Engineer: The target is a PqqD family peptide modification chaperone from Niveispirillum sp. SYP-B3756, with this sequence: MFLLQTGAIMTITSETRISQASPPPLFSEVDDEVVMLDVISGCYYNLDPVGSDIWKRLQNVMSVGELCAALQRDYNADAETIQHDVIPWLDQMLERDLIIIIN

The starting design is this nanobody: QVQLQESGGGLVQAGGSLRLSCAASGRTSSLEAMGWFRKAPGKEREFVAAITWGVGSTYYADSVKGRFAFSRDNAKNTVYLQMNSLKPEDTAVYYCVASRRIPVFLGSSGAYDYWGQGTQVTVSS

The two are predicted to dock like this:
């Protein structure tokens, strides 16, 4: 039996700078959750409350390190949890062109 | 609006294998993640594994890495958990879970909107 443990992810380091895509997708907020619509594809995306918080912070450019430190503080999460959960989440957002890397 | 049906549980001796299945039905096109949690008597509900739809990555709790393999069949809206090298401490009710949201903290039960009824896995020593 074979175990596949990795997906297609970009090389992200603590120094990588990210922000919302420009222009951002159309979105609205309902009960602390952001819902986005990609008008070209017709797809919509629903972020959970934590993801919605991250999305709003990324209205301004942040490094991944800065973002992770803020989340660790604000959610009382340890560094291992942040790395295991937040980095793959950022990969999903990058794959969908909802956030971008700023060079 | 999404129904999850687990199958494949049962009794197995330590060192053995089982394959759990979870079929999703209903409004499944909106799902962003599926996964497995387990509940053993006297213990809190524990994250086991998850798969995300976008990147397609799989994630595992440390206690099961290298022994369990999560996979999906998009054509059938079904996910599988292949459990190898089973230990008595793997004994639990295993719940299939799913979310319509793109979850951040995968180990949190609150990240998942839908829960199956559970299937019992019992590993004898």
């Amino acid at each position: 039996m074979f175990l596949l443990q990795t997906g297609a992810i970009m090389t992200i380091t603590s120094e990588t700078r990210i922000s919302q895509a420009s222009p951002p997708p159309l979105f609205s907020e309902v009960d602390d959750e952001v819902v986005m619509l990609d008008v070209i594809s017709g797809c919509y995306y629903n972020l959970d409350p934590v993801g919605s918080d991250i999305w709003k912070r990324l209205q301004n450019v942040m490094s991944v390190g800065e973002l992770c430190a803020a989340l660790q503080r604000d959610y009382n999460a340890d560094a291992e949890t942040i790395q295991h959960d937040v980095i793959p989440w950022l990969d999903q957002m990058l794959e969908r062109d909802l956030i971008i890397i700023i060079n | 609006q999404v129904q999850l049906q687990e199958s494949g549980g049962g009794l197995v001796q330590a060192g053995g294998s089982l394959r759990l299945s979870c079929a999703a039905s209903g409004r499944t096109s909106s799902l962003e993640a599926m996964g497995w949690f387990r509940k053993a008597p006297g213990k809190e509900r524990e994250f086991v594994a998850a798969i995300t739809w976008g990147v397609g990555s799989t994630y595992y709790a440390d206690s099961v890495k290298g022994r369990f393999a999560f996979s999906r069949d998009n054509a059938k809206n079904t996910v599988y958990l292949q459990m190898n090298s089973l230990k008595p401490e793997d004994t639990a009710v295993y719940y299939c879970v799913a979310s319509r949201r793109i979850p951040v903290f995968l180990g949190s039960s609150g990240a998942y909107d839908y829960w199956g009824q559970g299937t019992q896995v019992t590993v004898s020593s």

How does it sit on the target?

Analyst: The structures and binding effects here all come from calculation, not measurement. Numbering is sequential along each chain, with no antibody scheme.

The binder's CDR3 runs alongside target residues 45 to 48. Its R101 forms a salt bridge with target E33, and its I102 pairs backbone to backbone with target N46. Binder V104 rests against target V50, I54 and W89, and binder F105 against target V50, Y75, I82 and D85. In CDR2, T52, V55 and Y59 lie along the target helix carrying P88, Q92 and E95. In CDR1, E32 forms a salt bridge with target R96.

Engineer: What does the binder substitution E32Q do?

Analyst: It is predicted to boost binding, so this candidate becomes the incumbent, on which further substitutions are made. The salt bridge gives way to a hydrogen bond with the backbone of target N46. The pose shifts, and binder I102 gains a backbone hydrogen bond with target D48, while binder V55 loses its own to target E95. Unlike glutamate, glutamine can donate a hydrogen bond, which may suit it to this strand.

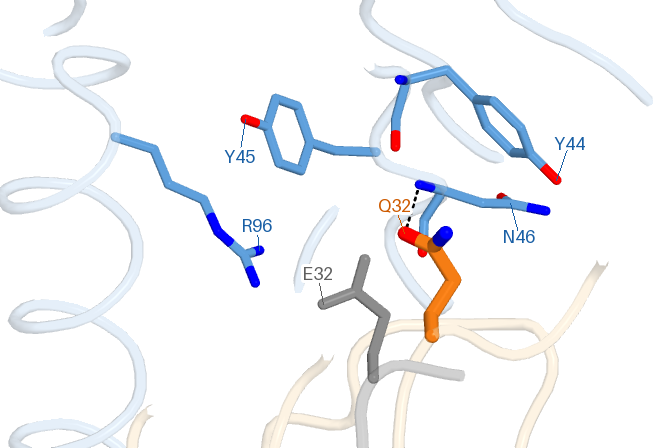
E32Q near target Y44, Y45, N46 and R96, with the old side chain gray, the new one orange and target residues blue. In every panel, a dashed line is a polar contact in that particular model; the description keeps to bonds found in a majority of the models.

Engineer: And Q32W, at the same position?

Analyst: That candidate is predicted to bind more weakly than the incumbent. Tryptophan leans on target Y45, but the hydrogen bond to target N46 goes, as does the one between binder I102 and target D48. The ring contact apparently does not repay those losses.

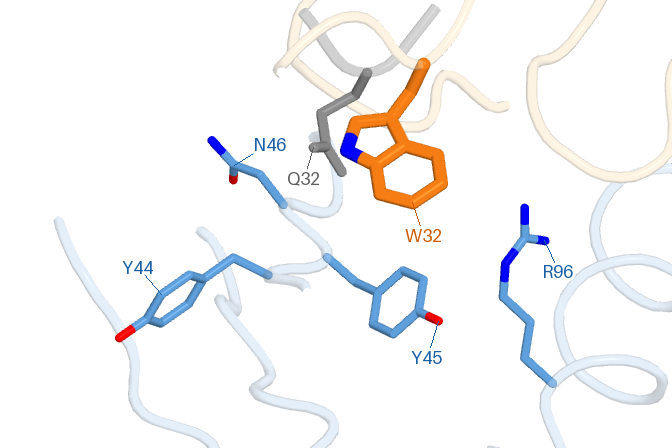
Q32W with target Y44, Y45, N46 and R96.

Engineer: What about Q32T?

Analyst: It is strongly disfavored by the calculation, and no reliable bound arrangement emerges. Threonine is polar too, but may be too short to reach the backbone of target N46. Q32 stays.

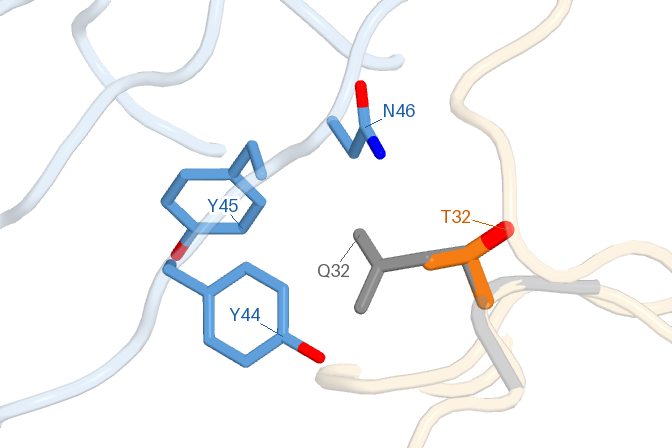
Q32T laid onto the earlier design's pose, beside target Y44, Y45 and N46.

Engineer: How do V55W in CDR2 and V104N in CDR3 fare together?

Analyst: The pair is computed to be highly unfavorable. In the incumbent, V55 touches target R96, and V104 nestles among target V50, I54, V86 and W89. The candidate cannot be placed with confidence. Burying an amide among those nonpolar groups could be costly, but this result does not separate the substitutions.

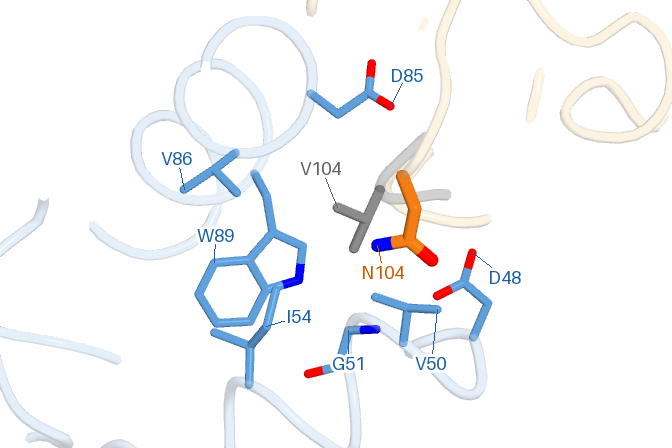
V104N amid target V50, I54, V86 and W89.

Engineer: Suppose W53R in CDR2 comes with F105L in CDR3?

Analyst: They are predicted to diminish binding sharply, leaving the complex uncertain. Binder W53 has no consistent target contact beforehand, while F105 lies against target V50, Y75 and D85. Leucine may cover that patch poorly, or arginine may disturb CDR2.

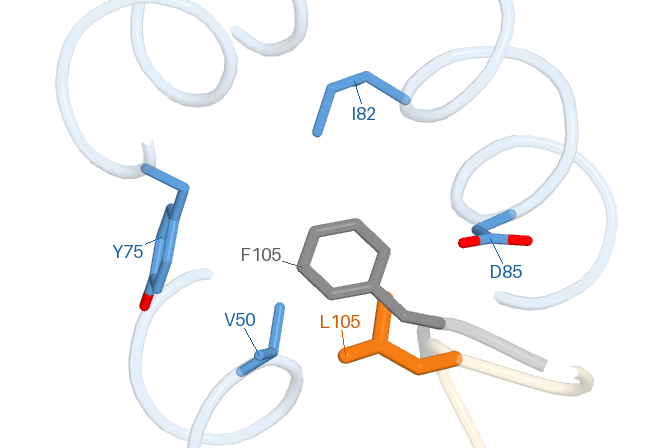
F105L with target V50, Y75, I82 and D85.

Engineer: What does V104S do alone?

Analyst: This candidate is predicted to bind far more weakly, and it has no dependable pose. Serine is smaller than valine and polar, so it probably cannot fill the hydrophobic pocket around target V50, I54, V86 and W89.

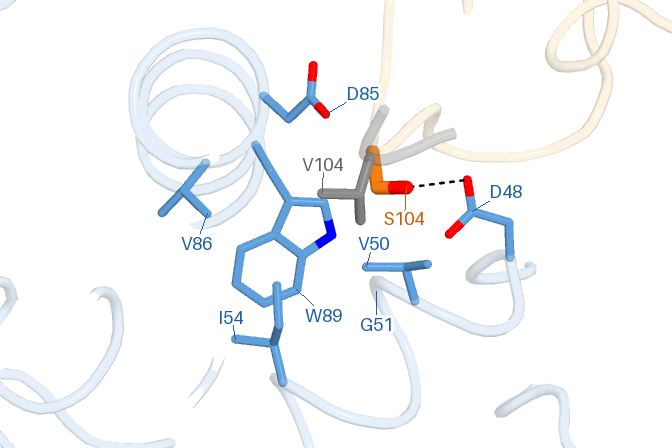
V104S among target V50, I54, V86 and W89.

Engineer: And I102F with F105L, both in CDR3?

Analyst: The calculation strongly disfavors them. F102 still meets target Y45 and adds R96, and its backbone stays paired with target N46 but releases D48. L105 keeps target V50 and D85 but loses Y75. Either the reduced backbone pairing or the missing aromatic contact could be responsible.

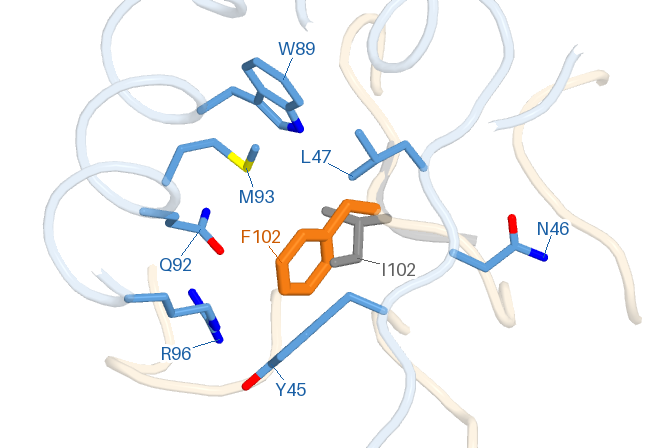
I102F near target Y45, N46, W89 and R96.

Engineer: How about V55W by itself?

Analyst: It is predicted to bind far more tightly, and becomes the incumbent, with Q32 retained. Where valine touches only target R96, tryptophan spreads across Y45, W89, Q92, M93 and R96, with a backbone hydrogen bond to R96. The broad ring seems to fill the space between the target's strand and helix. Binder R100 and L106 also gain backbone hydrogen bonds to target N46 and D85, respectively, though binder F105 leaves D85. This points to V104N as the likely problem in the earlier pair.

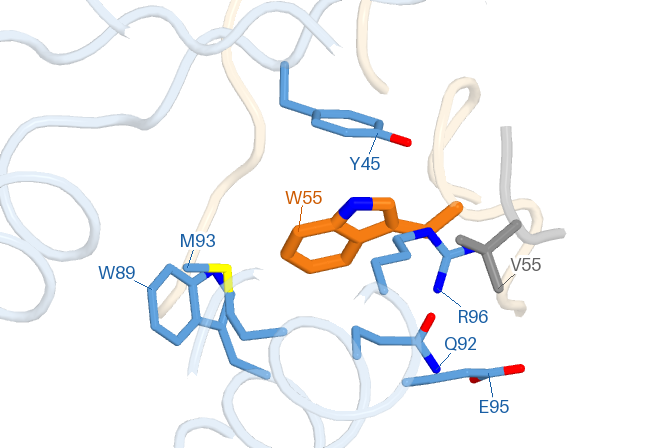
V55W with target Y45, W89, Q92, M93 and R96.

Engineer: What happens with W55L?

Analyst: It is computed to be very unfavorable, so W55 stays. Leucine reaches only target Q92 and E95, and a new contact between binder Y59 and target P88 does not compensate. The site appears to need the ring's size and shape as well as its hydrophobicity.

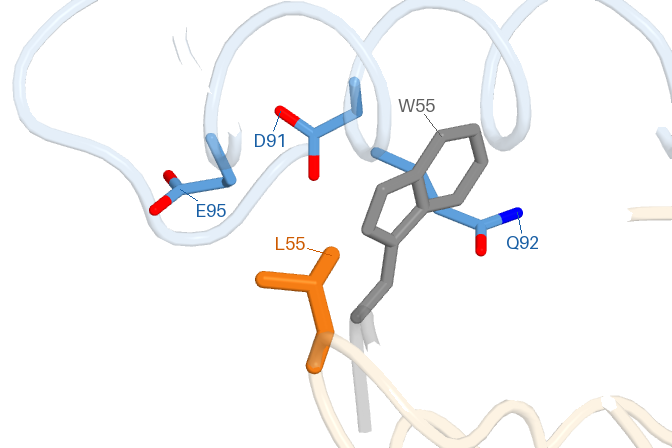
W55L near target D91, Q92 and E95, with the old binder laid onto the new pose.

Engineer: What of I102R and L106Q together in CDR3?

Analyst: They are predicted to diminish binding. R102 preserves the contact with target Y45 and the backbone pairing with N46 and D48, but Q106 only grazes target D85, without leucine's backbone hydrogen bond. Binder W55 also loses its bond to target R96. These losses may outweigh a new hydrogen bond from binder Y59 to target Q92 and the return of binder F105 to D85. Neither substitution can be blamed alone.

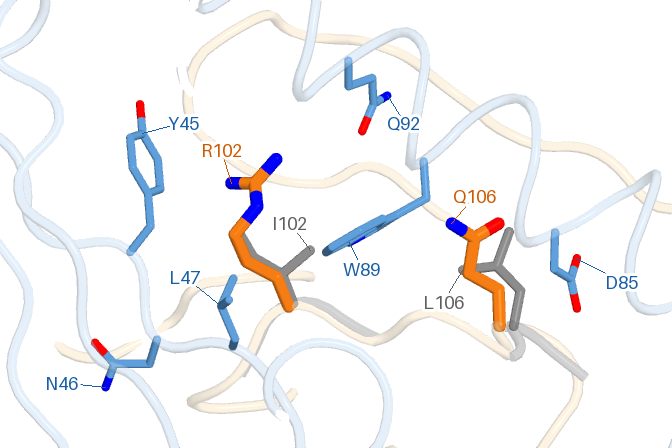
I102R and L106Q with target Y45, N46, D85 and Q92.

Engineer: And P103V, in the same loop?

Analyst: It is heavily disfavored by the calculation, with no trustworthy placement. Proline only brushes target D48 and W89, so contacts explain little. Its rigid ring may shape the loop so that binder I102 and V104 can both engage.

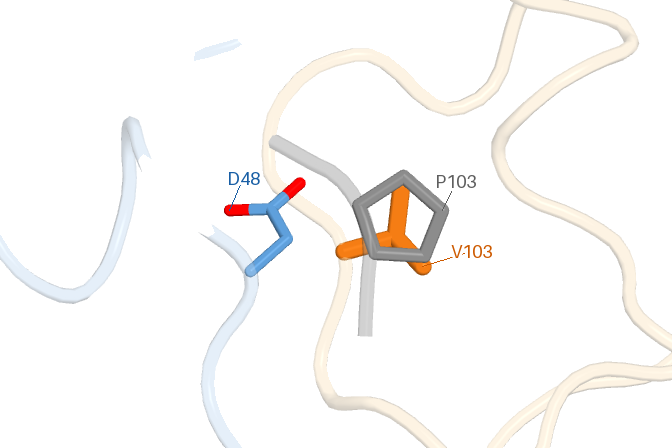
P103V beside target D48.

Engineer: Further along CDR3, what does S109R do?

Analyst: Predicted binding is essentially unchanged, and the incumbent stands. Neither serine nor arginine makes lasting contact with the target, which probably explains the tolerance.

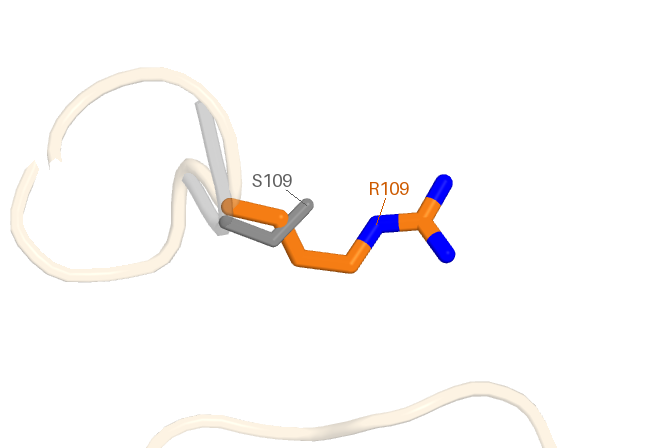
S109R, with no target residue near enough to draw.

Engineer: How does Y59Q in CDR2 fare with P103E?

Analyst: That candidate is predicted to bind much more weakly. Position 59 trades faint contacts with target P88 and Q92 for faint ones with H84 and P88. E103 presses against target D48, bringing negative charges together. The pose shifts: binder Q32 leaves target N46 for R96, binder W55 exchanges target Y45 for E95, and binder T52 meets target Q92. Repulsion is plausible, but neutral valine also fares badly at 103, so losing proline may matter in itself. Y59Q could contribute too.

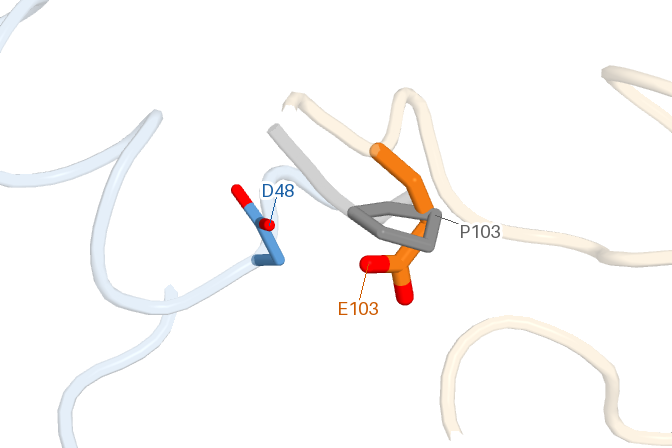
P103E beside target D48.

Engineer: What about T52I with W53L, in CDR2?

Analyst: The pair is favored by the calculation, and both join Q32 and W55 in the new incumbent. Neither position contacts the target consistently, before or after. Elsewhere, binder Q32 gains a hydrogen bond to the backbone of target Y44, and binder S57 loses one to target Q92. The loop may settle differently, but the contacts give no direct explanation, and neither substitution earns separate credit.

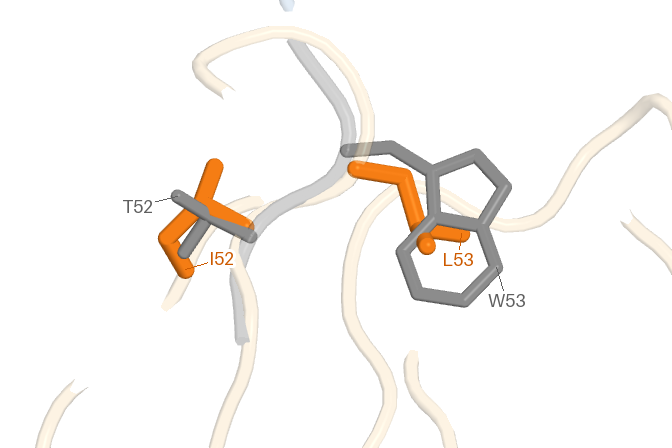
T52I and W53L, with no target residue close enough to show.

Engineer: And Q32L combined with W55V?

Analyst: Together they are predicted to diminish binding greatly. L32 touches target Y45, but its side chain cannot hydrogen bond to the backbone of Y44 and N46. V55 meets only target E95 in place of tryptophan's broad patch. Binder R101 also loses its packing against target E33, and binder I102 its bond to target D48, although binder Y59 and F105 pick up contacts. Both substitutions probably cost something, given the earlier single changes at these positions.

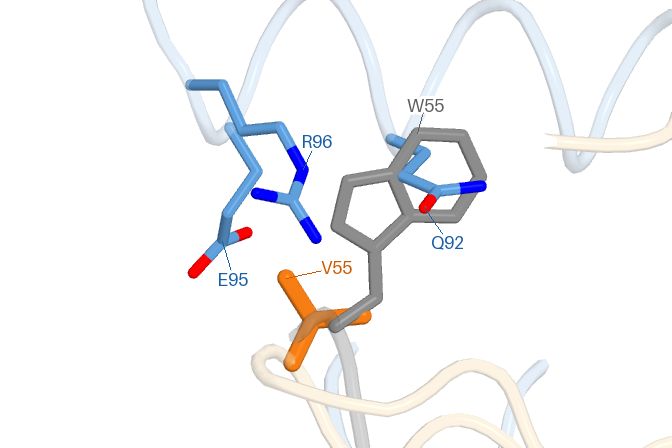
W55V near target Q92, E95 and R96, with the old binder laid onto the new pose.

Engineer: What comes of S57G in CDR2 with V104R?

Analyst: The combination is computed to be strongly unfavorable, and no convincing complex results. Binder S57 only skims target Q92, whereas V104 occupies the hydrophobic pocket. A long, charged arginine seems ill suited there, though glycine might also loosen CDR2.

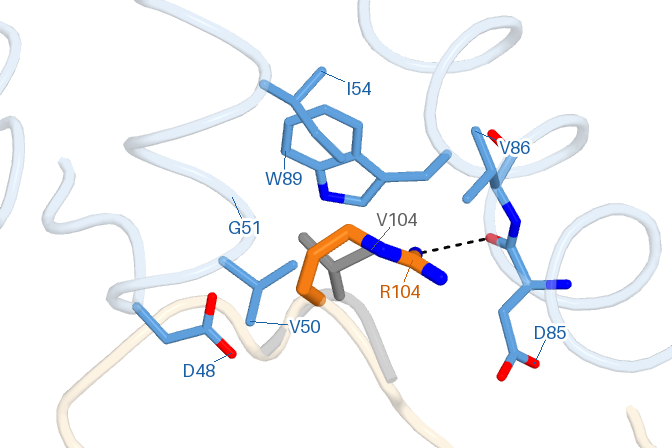
V104R amid target V50, I54, V86 and W89.

Engineer: How about R100Q in CDR3?

Analyst: It is computed to be about neutral, so the incumbent keeps R100. Both side chains make only glancing contact with target N46, suggesting that the charge adds little.

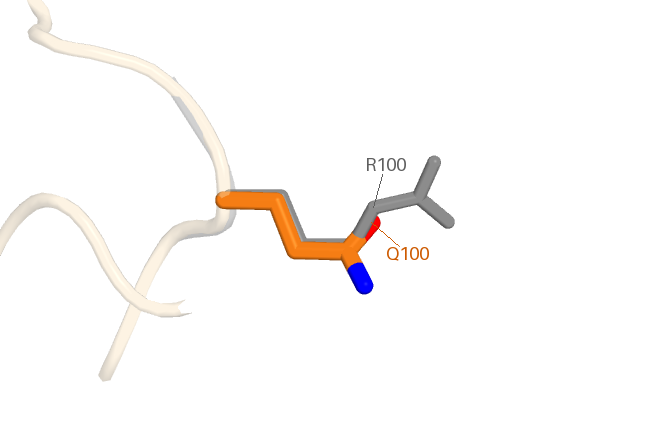
R100Q, with no target residue near enough to draw.

Engineer: Which design comes out best overall?

Analyst: The one carrying E32Q, T52I, W53L and V55W. It is predicted to bind far more tightly than the starting design, with a confidently modelled interface. Its sequence is: QVQLQESGGGLVQAGGSLRLSCAASGRTSSLQAMGWFRKAPGKEREFVAAIILGWGSTYYADSVKGRFAFSRDNAKNTVYLQMNSLKPEDTAVYYCVASRRIPVFLGSSGAYDYWGQGTQVTVSS

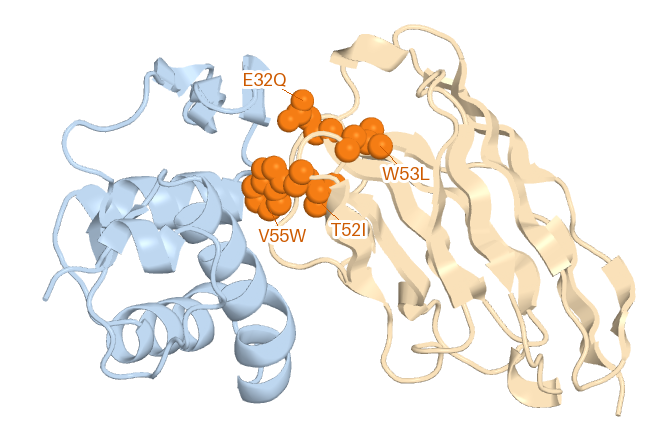
The whole final complex, with the target pale blue, the binder pale orange and the side chains changed from the start as orange spheres.

Engineer: So what does this target want from a binder?

Analyst: The predictions favor a large aromatic side chain at binder position 55, where tryptophan spans target Y45 and the helix from W89 to R96. At binder 32 they favor glutamine, neutral and long enough to hydrogen bond with the backbone of target Y44 and N46.

In CDR3, they favor keeping I102 paired with the backbone of target N46 and D48, proline at 103, and a compact hydrophobic valine at 104. Binder F105 against target V50 and Y75, and binder L106 bonded through its backbone to target D85, also belong to the favored interface, though they are only varied in pairs. Binder R101's salt bridge with target E33 and framework D62's hydrogen bond to target H84 are never directly tested. In CDR2, I52 and L53 are favored jointly.

The calculations argue against polar or charged residues at binder 104, smaller aliphatic ones at 55, short or nonpolar ones at 32, and replacing P103, including with an acid next to target D48.